# An antibody Fv against a phage tail tube assembly chaperone

## The target and its site

Q: What is the target?

A: It is a tail tube assembly chaperone from a phage of Limosilactobacillus, and the sequence shown may be only one domain of it.

Target sequence: MEIYVKLFDKKFNVNVTNKVFRETMLAQKAFAEMNNTAGKSDAEIFDTSIAANKQAVNYLKDTLKLTKKQTDALDNMDFDETMSTANYVCYRAMGMSDEQIEAEKEKVAEDPKK

Q: What does the binder look like at the outset, and where does it sit?

A: It is an antibody Fv with a heavy chain (HC) and a light chain (LC), each numbered sequentially from its first residue.

Starting design: VH: QVKLVQSGAEVKKPGASVKVSCKASGYTFTKHSMAWVRQAPGQGLEWIGEIYPKNQTTNYAQKFQGRATMTADTSTSTVYMELSSLRSEDTAVYYCARLPTLRDYEMVWGQGTTVTVSS VL: DIQMTQSPSSLSASVGDRVTITCQASQDIVDRLNWYQQKPGKAPKLLIYYADFLQSGVPSRFSGSGSGTDYTFTISSLQPEDIATYYCQQFLLKLYTFGGGTKVEIK

This is the structural model for those sequences.
Amino acid sequence: MEIYVKLFDKKFNVNVTNKVFRETMLAQKAFAEMNNTAGKSDAEIFDTSIAANKQAVNYLKDTLKLTKKQTDALDNMDFDETMSTANYVCYRAMGMSDEQIEAEKEKVAEDPKK
Amino acid sequence: QVKLVQSGAEVKKPGASVKVSCKASGYTFTKHSMAWVRQAPGQGLEWIGEIYPKNQTTNYAQKFQGRATMTADTSTSTVYMELSSLRSEDTAVYYCARLPTLRDYEMVWGQGTTVTVSS
Amino acid sequence: DIQMTQSPSSLSASVGDRVTITCQASQDIVDRLNWYQQKPGKAPKLLIYYADFLQSGVPSRFSGSGSGTDYTFTISSLQPEDIATYYCQQFLLKLYTFGGGTKVEIK
Repeated sequence: MEIYVKLFDKKFNVNVTNKVFRETMLAQKAFAEMNNTAGKSDAEIFDTSIAANKQAVNYLKDTLKLTKKQTDALDNMDFDETMSTANYVCYRAMGMSDEQIEAEKEKVAEDPKK
Repeated sequence: QVKLVQSGAEVKKPGASVKVSCKASGYTFTKHSMAWVRQAPGQGLEWIGEIYPKNQTTNYAQKFQGRATMTADTSTSTVYMELSSLRSEDTAVYYCARLPTLRDYEMVWGQGTTVTVSS
Repeated sequence: DIQMTQSPSSLSASVGDRVTITCQASQDIVDRLNWYQQKPGKAPKLLIYYADFLQSGVPSRFSGSGSGTDYTFTISSLQPEDIATYYCQQFLLKLYTFGGGTKVEIK
């Protein structure tokens, strides 16, 4: 499939192999833990955010087959934009359309828990 | 403070029907599916089915197709599960449970409703 | 449907023992596995989610591990209050199926 990634202003061709599917599911697991802040100390929240960011960067690198230049550029990119981009690529790899992703974002915005 | 409160215990004869309610609070009712799970005495957990309250979409385990009917009332934030043609093996504790979403992984359980089917 | 094979079906152990329970899924469930504790007359209580994340308020003696089709639940030092039946549950595909349960007793 072809995915436009605003972070790089570029289209990427992504083959959703069994490996990409597995990596997508494991990235989503890491993002779920980062988003689960109930009962965690500030140190725990920070540690899980670092781990989730590392997962997001590795996921984008592997799934989009980023060049070394593009990979190095991620170190200088915004944390929230990087996480949002990784999540967007996850949803596209799961077979969601842009319309479906936007509808899912509206559901989350209506839930005060997130 | 997500909370699921179920209706009280029921005693039924074989061939009758039972309808159990589950009132939800503490979250957006239409954003989570609600499942029904039962447990016979001394037995494991058995999945009955689920309902998505926003559009009333249901999915029943094959064993319960044709006997179980789930409905949701969004005005009262209440899910109902009706089981018909009761048999003695339907004697169990029936639980409602709020299913996780992509962002909210926690499955939250009601307190359980004991249904006894005796001849 | 995804089949969950949980073992053992029961076990007895002494206070302080390490207890290990396993679940095997009929296909790769990609860490979409929860572990529950159930005491008599009570609803199941979530202990571990996503195979290895500890639920808030759950003692650290409980842990989960594994990947793919093979998952393990561990109590590092069994306490008297850990007498319960334990269940795994997959949440990759509907219907979210449970393992058969493991009844844990104190010798």

LC mostly covers a helical stretch of the target that includes R22, M25, L26, K29, A32 and E33. HC mostly faces Y91, E104 and the tail from K107 to K113, where positive and negative charges alternate with small greasy residues. Every structure and every outcome described here is calculated, and none has been measured.

## CDR-L2 and the tip of CDR-H3

Q: If the binder carried LC Y49L, D52L and F53M, in and beside CDR-L2, would its binding to the target get stronger?

A: No, it is predicted to weaken greatly instead, so the starting design remains the current lead. There, Y49 hydrogen-bonds to the target's E33 and N36, D52 forms a salt bridge with K29, and F53 rests on K29 and E33. The model cannot place the three replacements reliably. One likely factor is that L52 has no charge to offer K29, though the substitutions are not separated.

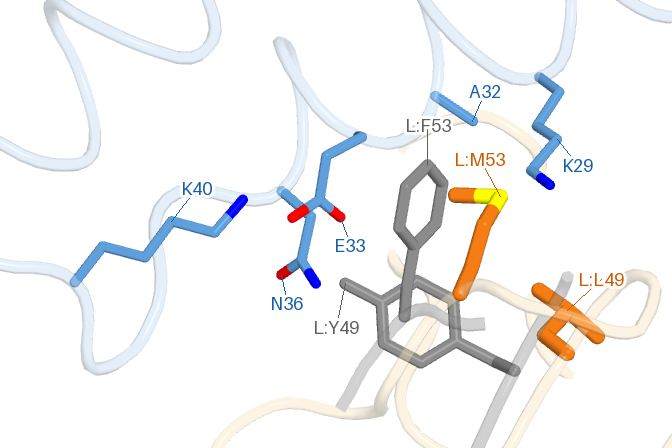
LC Y49L and F53M laid onto the earlier pose near the target's K29, A32, E33, N36 and K40, with old side chains gray, new ones orange and target residues blue. In every panel, a dashed line is a polar contact in that particular model; the discussion ignores those that don't recur across predictions.

Q: Is the HC T101S variant, changed in CDR-H3, predicted to bind the target more strongly?

A: Yes, it appears to bind more strongly, and it becomes the current lead. Neither T101 nor S101 holds a lasting contact with the target, so the contacts at this position don't explain the gain. Nearby, HC K54 picks up a salt bridge with the target's E110, and HC L102 now touches V108 while HC R103 lets go of it.

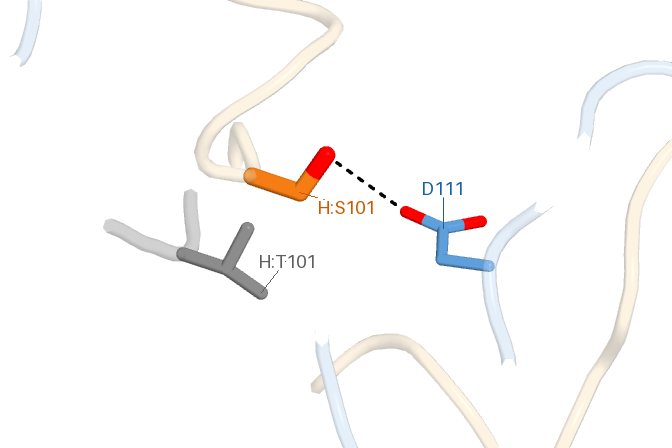
HC T101S beside the target's D111, with the old binder laid onto the new pose.

Q: Would you be so kind as to tell me whether the LC F53L variant, changed in CDR-L2, is predicted to bind more tightly or more loosely than the current lead?

A: Much more loosely, unfortunately, so the lead stands. F53 lies against the target's K29 and E33, and the model gives no trustworthy position for L53. This is a single substitution, so the predicted loss belongs to it, but the contacts don't say why.

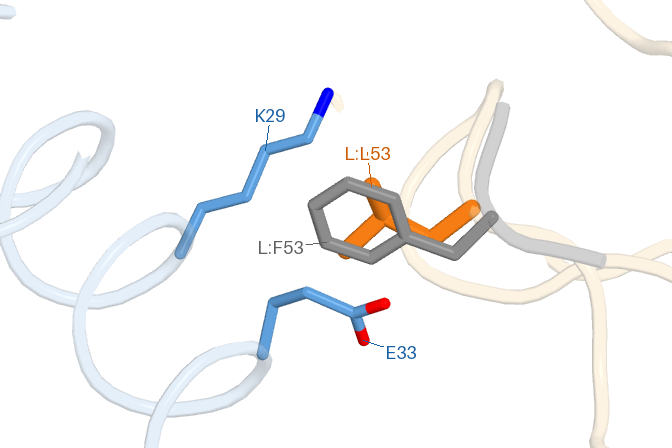
LC F53L laid onto the earlier pose near the target's K29 and E33.

## CDR-L1, CDR-L2 and the heavy-chain loops beside them

Q: If the binder carried HC K31N in CDR-H1, LC R32L in CDR-L1 and LC S56P in CDR-L2, would its binding get stronger?

A: No, a large weakening is predicted, and the candidate is dropped. In the lead, the side chain of HC K31 hydrogen-bonds to the backbone of the target's E110, and that of LC R32 does the same at M25. LC S56 only grazes A38 and G39. None of the new residues is placed with confidence. A leucine side chain cannot hydrogen-bond, which probably hurts at LC 32, but the three changes share the result.

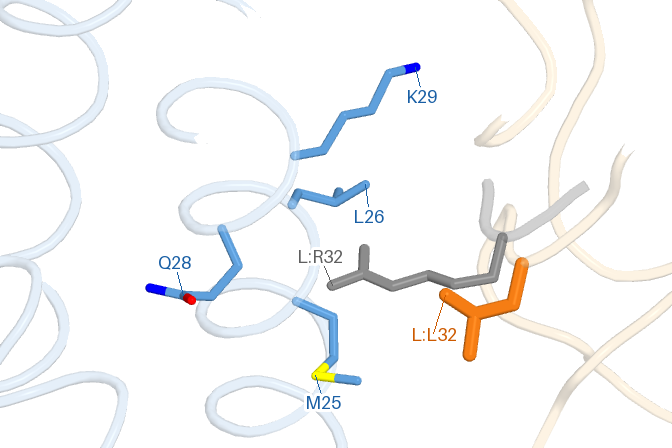
LC R32L laid onto the earlier pose near the target's M25, L26, Q28 and K29.

Q: Is the variant with HC Y105N in CDR-H3, LC Y49H beside CDR-L2 and LC D52Y within it predicted to bind the target more strongly?

A: No, it appears to bind much more weakly, and the lead is kept. HC Y105 touches the target's N36, LC Y49 hydrogen-bonds to E33 and N36, and LC D52 pairs with K29. The variant's interface can't be modelled reliably. Losing the negative charge opposite K29 is again a plausible contributor, not a proven one.

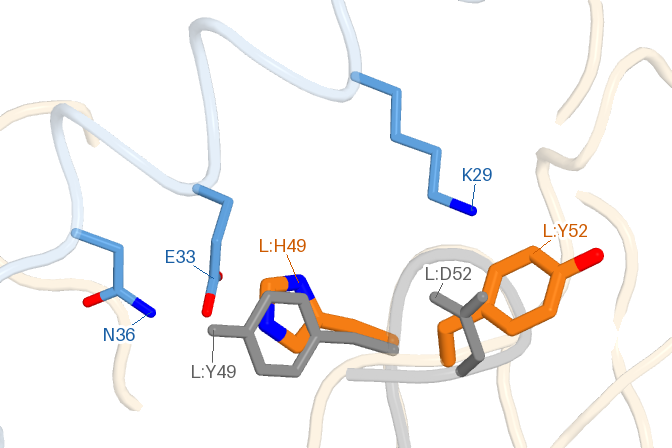
LC Y49H and D52Y laid onto the earlier pose near the target's K29, E33 and N36.

Q: Could you kindly tell me whether the candidate with HC Y52S in CDR-H2 and LC Y50H and F53L in CDR-L2 is predicted to bind more tightly or more loosely than the current lead?

A: Far more loosely, so nothing is carried forward. HC Y52 brushes the target's K107. LC Y50 makes a hydrogen bond to K29 through its own backbone, while its ring covers K29 and A32. The new residues have no dependable placement. F53L alone is already predicted to cost a great deal, so this candidate says little about the other two substitutions.

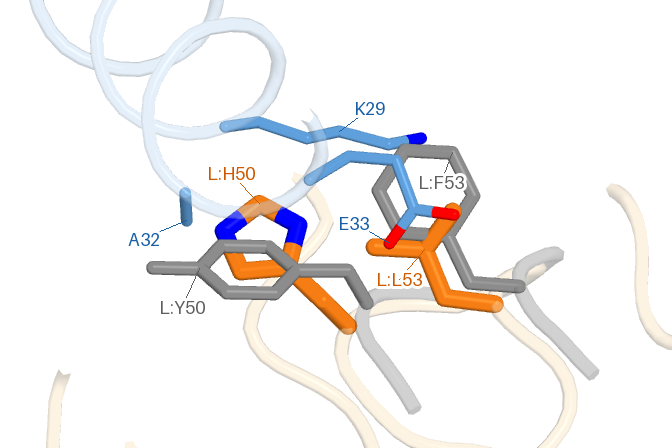
LC Y50H and F53L laid onto the earlier pose near the target's K29, A32 and E33.

Q: If the binder carried LC D28S in CDR-L1 and LC Y50G in CDR-L2, would its binding to the target get stronger?

A: No, it is predicted to become much weaker, and the lead is unchanged. D28 forms a salt bridge with the target's R22, and Y50 spreads over K29 and A32. The model is unsure where either replacement goes. Glycine has no side chain to cover that surface, a likely part of the loss, although D28S may share the blame.

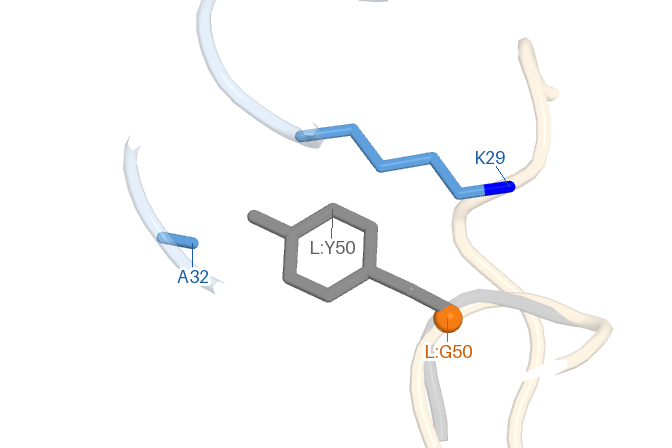
LC Y50G laid onto the earlier pose near the target's K29 and A32.

## The light-chain rim and the first two heavy-chain loops

Q: Is the variant with LC S56Y in CDR-L2 and LC L93F in CDR-L3 predicted to bind the target more strongly?

A: No, it appears comparable, and the lead is retained. Y56 sits firmly against the target's A38 and G39, where S56 made only a glancing touch. F93 reaches F21, which L93 did not, and HC K31 gains a salt bridge with E110. The contacts don't explain why these additions bring no predicted benefit.

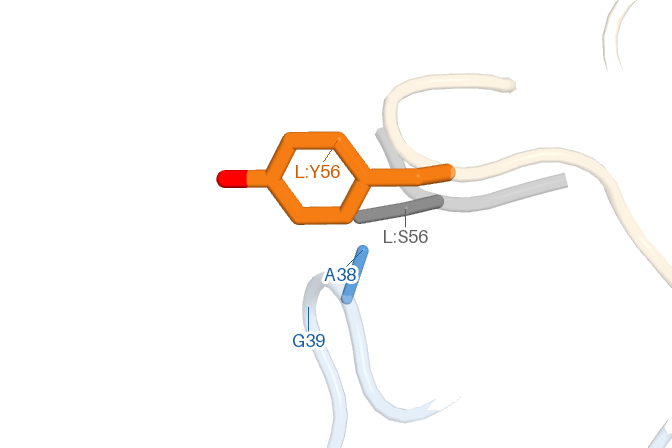
LC S56Y near the target's A38 and G39.

Q: Might I ask whether the variant with HC H32K in CDR-H1 and LC D31L in CDR-L1 is predicted to bind more tightly or more loosely than the current lead?

A: Much more loosely, I'm afraid, and the lead holds. HC H32 has no lasting contact, whereas LC D31 touches the target's L26 and K29 and forms a salt bridge with K29. Neither new residue is confidently positioned. Leucine cannot replace that charge pairing, which probably matters, but HC H32K has not been ruled out.

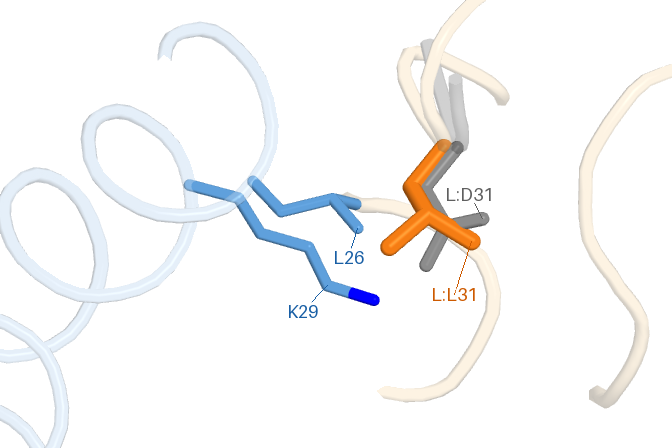
LC D31L laid onto the earlier pose near the target's L26 and K29.

Q: If the binder carried LC D52S in CDR-L2 and LC L92N in CDR-L3, would its binding get stronger?

A: No, a large drop is predicted instead, and the lead stays. D52 pairs with the target's K29, while L92 has only a light touch on M25. The modelled interface is again unreliable. Serine is polar but uncharged, so the lost salt bridge is a reasonable suspect, with L92N a possible partner.

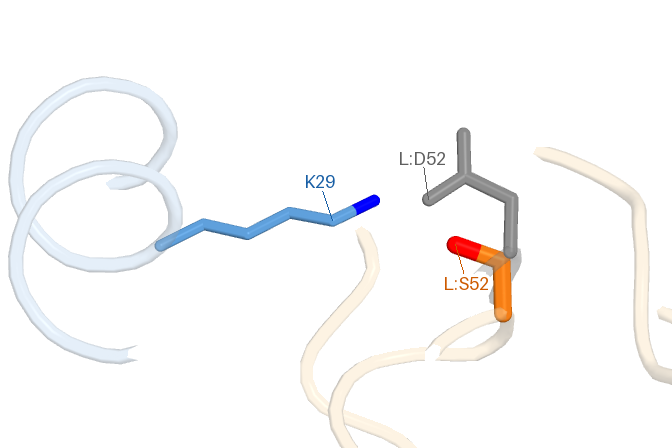
LC D52S near the target's K29.

Q: Is the variant with HC Y52D and T57K in CDR-H2 and LC F53L in CDR-L2 predicted to bind the target more strongly?

A: No, it appears to bind far more weakly, and it is set aside. HC Y52 lightly meets the target's K107, HC T57 touches nothing for long, and LC F53 covers K29 and E33. No replacement settles into a credible position. F53L is a heavy predicted loss by itself, so the two HC substitutions can't be judged here.

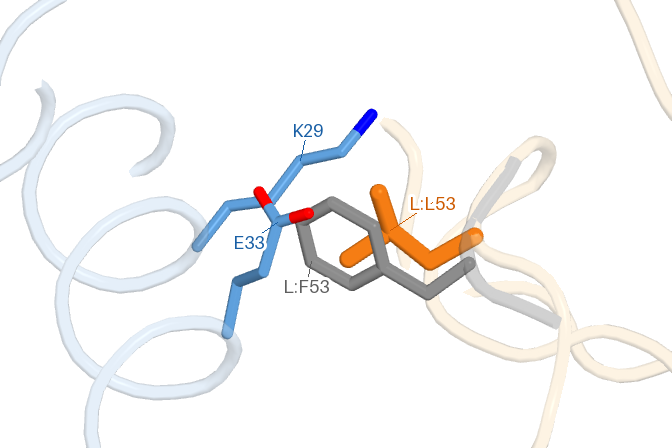
LC F53L near the target's K29 and E33.

## CDR-H3, CDR-H1 and the light-chain face

Q: Would you tell me, please, whether the candidate with HC R103I in CDR-H3 and LC S56N in CDR-L2 is predicted to bind more tightly or more loosely than the current lead?

A: More loosely, so the lead remains. HC R103 loosely touches the target's N35, N36 and D111, and I103 rests on V108 instead. LC N56 does gain a side-chain hydrogen bond to the backbone of A38. The binder also shifts, and HC K54 loses its salt bridge with E110. Removing a positive charge near acidic residues may contribute, but the two substitutions are not separated.

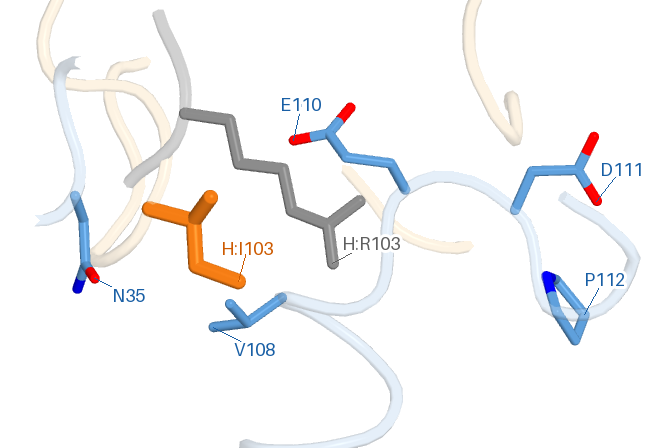
HC R103I near the target's N35, V108, E110, D111 and P112.

Q: If the binder carried HC Y27T in CDR-H1, LC R32Q in CDR-L1 and LC F53L in CDR-L2, would its binding to the target get stronger?

A: Yes, it is predicted to get stronger, and all three substitutions join the current lead. LC Q32 keeps the side-chain hydrogen bond to the backbone of the target's M25, and L53 still covers K29 and E33. HC T27 merely grazes E110. The binder shifts, HC K54 moves its salt bridge from E110 to E106, and HC S33 hydrogen-bonds to K107. Since F53L alone is predicted to lose badly, its effect seems to depend on its company; which partner matters is unknown.

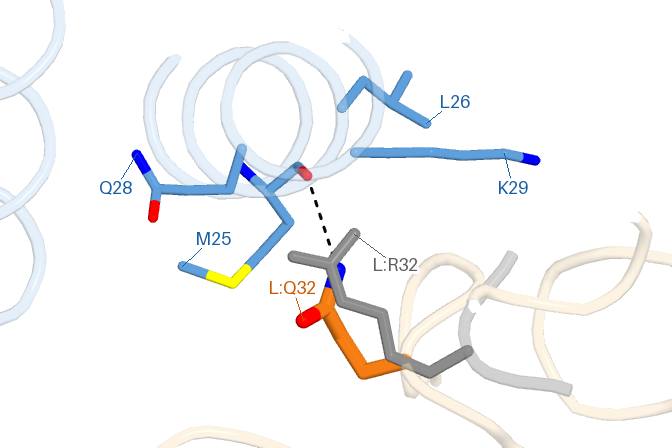
LC R32Q near the target's M25, L26, Q28 and K29.

Q: Is the variant with HC L102Q in CDR-H3 and LC Y49F beside CDR-L2 predicted to bind the target more strongly?

A: Yes, it appears to bind more strongly, and it becomes the current lead. HC L102 has slight contact with the target's N35 and Y91, whereas Q102 hydrogen-bonds to Q28 and N87 and lies against F31. LC F49 stays beside N36 but gives up the tyrosine's hydrogen bond to it. A polar side chain probably suits this polar pocket, though the pair is tested together.

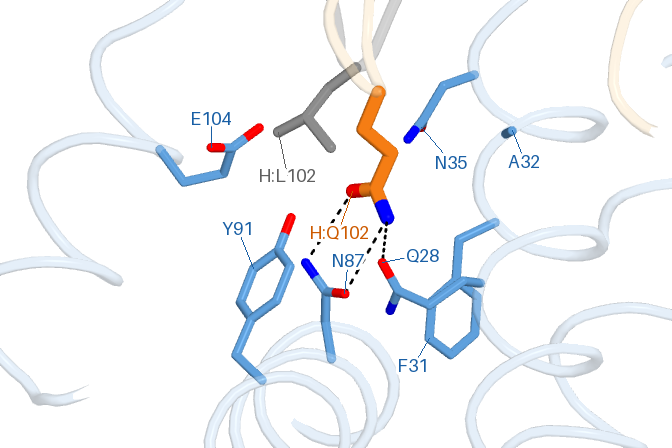
HC L102Q near the target's Q28, F31, A32, N35, N87, Y91 and E104.

Q: Would you be so good as to say whether the variant with HC T28V in CDR-H1 and HC D104L in CDR-H3 is predicted to bind more tightly or more loosely than the current lead?

A: More tightly than the lead, which it replaces. T28 makes a backbone hydrogen bond to the target's E110, while V28 sits against P112. D104 touches A109, and L104 touches both A109 and E110. HC V2 also reaches D111, and HC K31 and H32 reach V108. Taking a negative charge away from this acidic stretch may help, but credit can't be divided between the two.

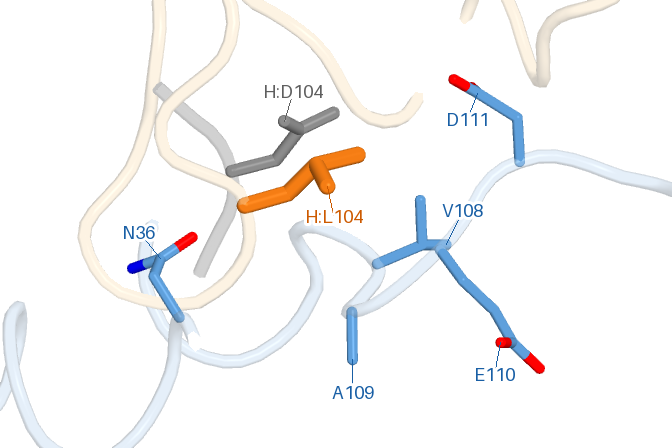
HC D104L near the target's N36, V108, A109, E110 and D111.

Q: If the binder carried HC Q102L in CDR-H3, would its binding to the target get stronger?

A: No, it is predicted to weaken greatly, and the lead is kept. Q102 hydrogen-bonds to the target's Q28, N35 and N87 and lies against F31 and A32; L102 touches only Y91. The binder shifts, and HC V2 and T27 lose D111. Leucine's side chain cannot hydrogen-bond, the likely reason for this single-substitution loss.

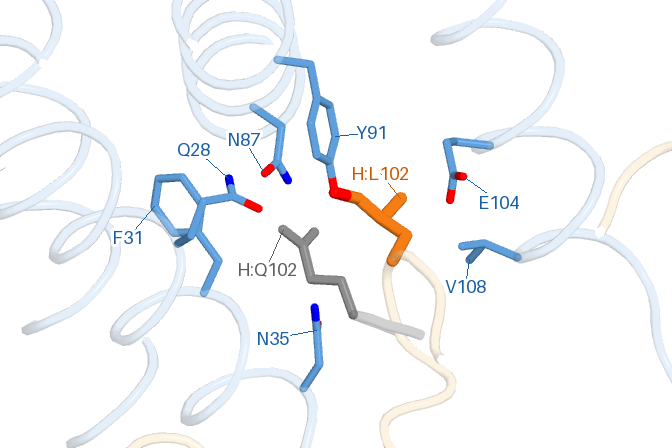
HC Q102L near the target's Q28, F31, N35, N87, Y91, E104 and V108.

Q: Which design is the overall best?

A: It is the lead carrying HC Y27T, T28V, T101S, L102Q and D104L with LC R32Q, Y49F and F53L. It is predicted to bind far more strongly than the starting design.

Final design: VH: QVKLVQSGAEVKKPGASVKVSCKASGTVFTKHSMAWVRQAPGQGLEWIGEIYPKNQTTNYAQKFQGRATMTADTSTSTVYMELSSLRSEDTAVYYCARLPSQRLYEMVWGQGTTVTVSS VL: DIQMTQSPSSLSASVGDRVTITCQASQDIVDQLNWYQQKPGKAPKLLIFYADLLQSGVPSRFSGSGSGTDYTFTISSLQPEDIATYYCQQFLLKLYTFGGGTKVEIK

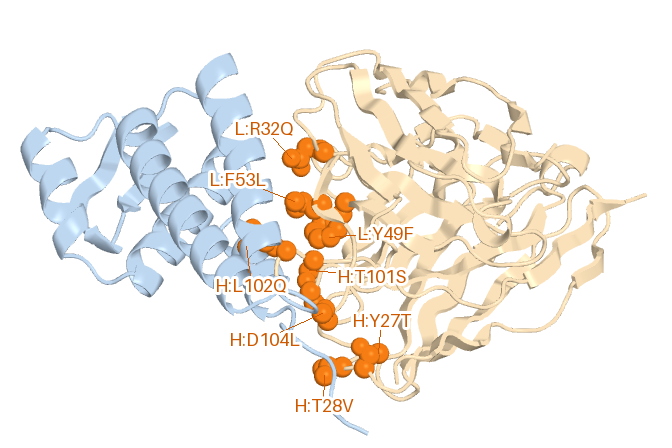
The whole final complex, with the target pale blue, the binder pale orange and the side chains that differ from the start as orange spheres.

## What this target wants from a binder

Q: What do the predictions favor?

A: They favor acids on LC facing the target's K29. Every neutral replacement tried at D52, and the one at D31, comes with a large predicted loss, though always alongside other changes. LC 50 seems to want its tyrosine, and LC 32 a side chain that can hydrogen-bond to the backbone of M25. At LC 53, leucine is tolerated only in the right company.

On HC, position 102 has the clearest lesson: glutamine, amid Q28, N35 and N87, is favored over leucine. Serine is favored at 101 for reasons the contacts don't show. Near the acidic tail, lysine at 54 pairs with E106 and arginine at 98 with D111, while small or greasy residues at 28 and 104 meet P112, A109 and E110. What to avoid, on these predictions, is neutralizing the acids that face K29, stripping the ring from LC 50, or putting leucine at HC 102. Extra contact at the rim, as at LC 56, is no promise of a stronger predicted hold.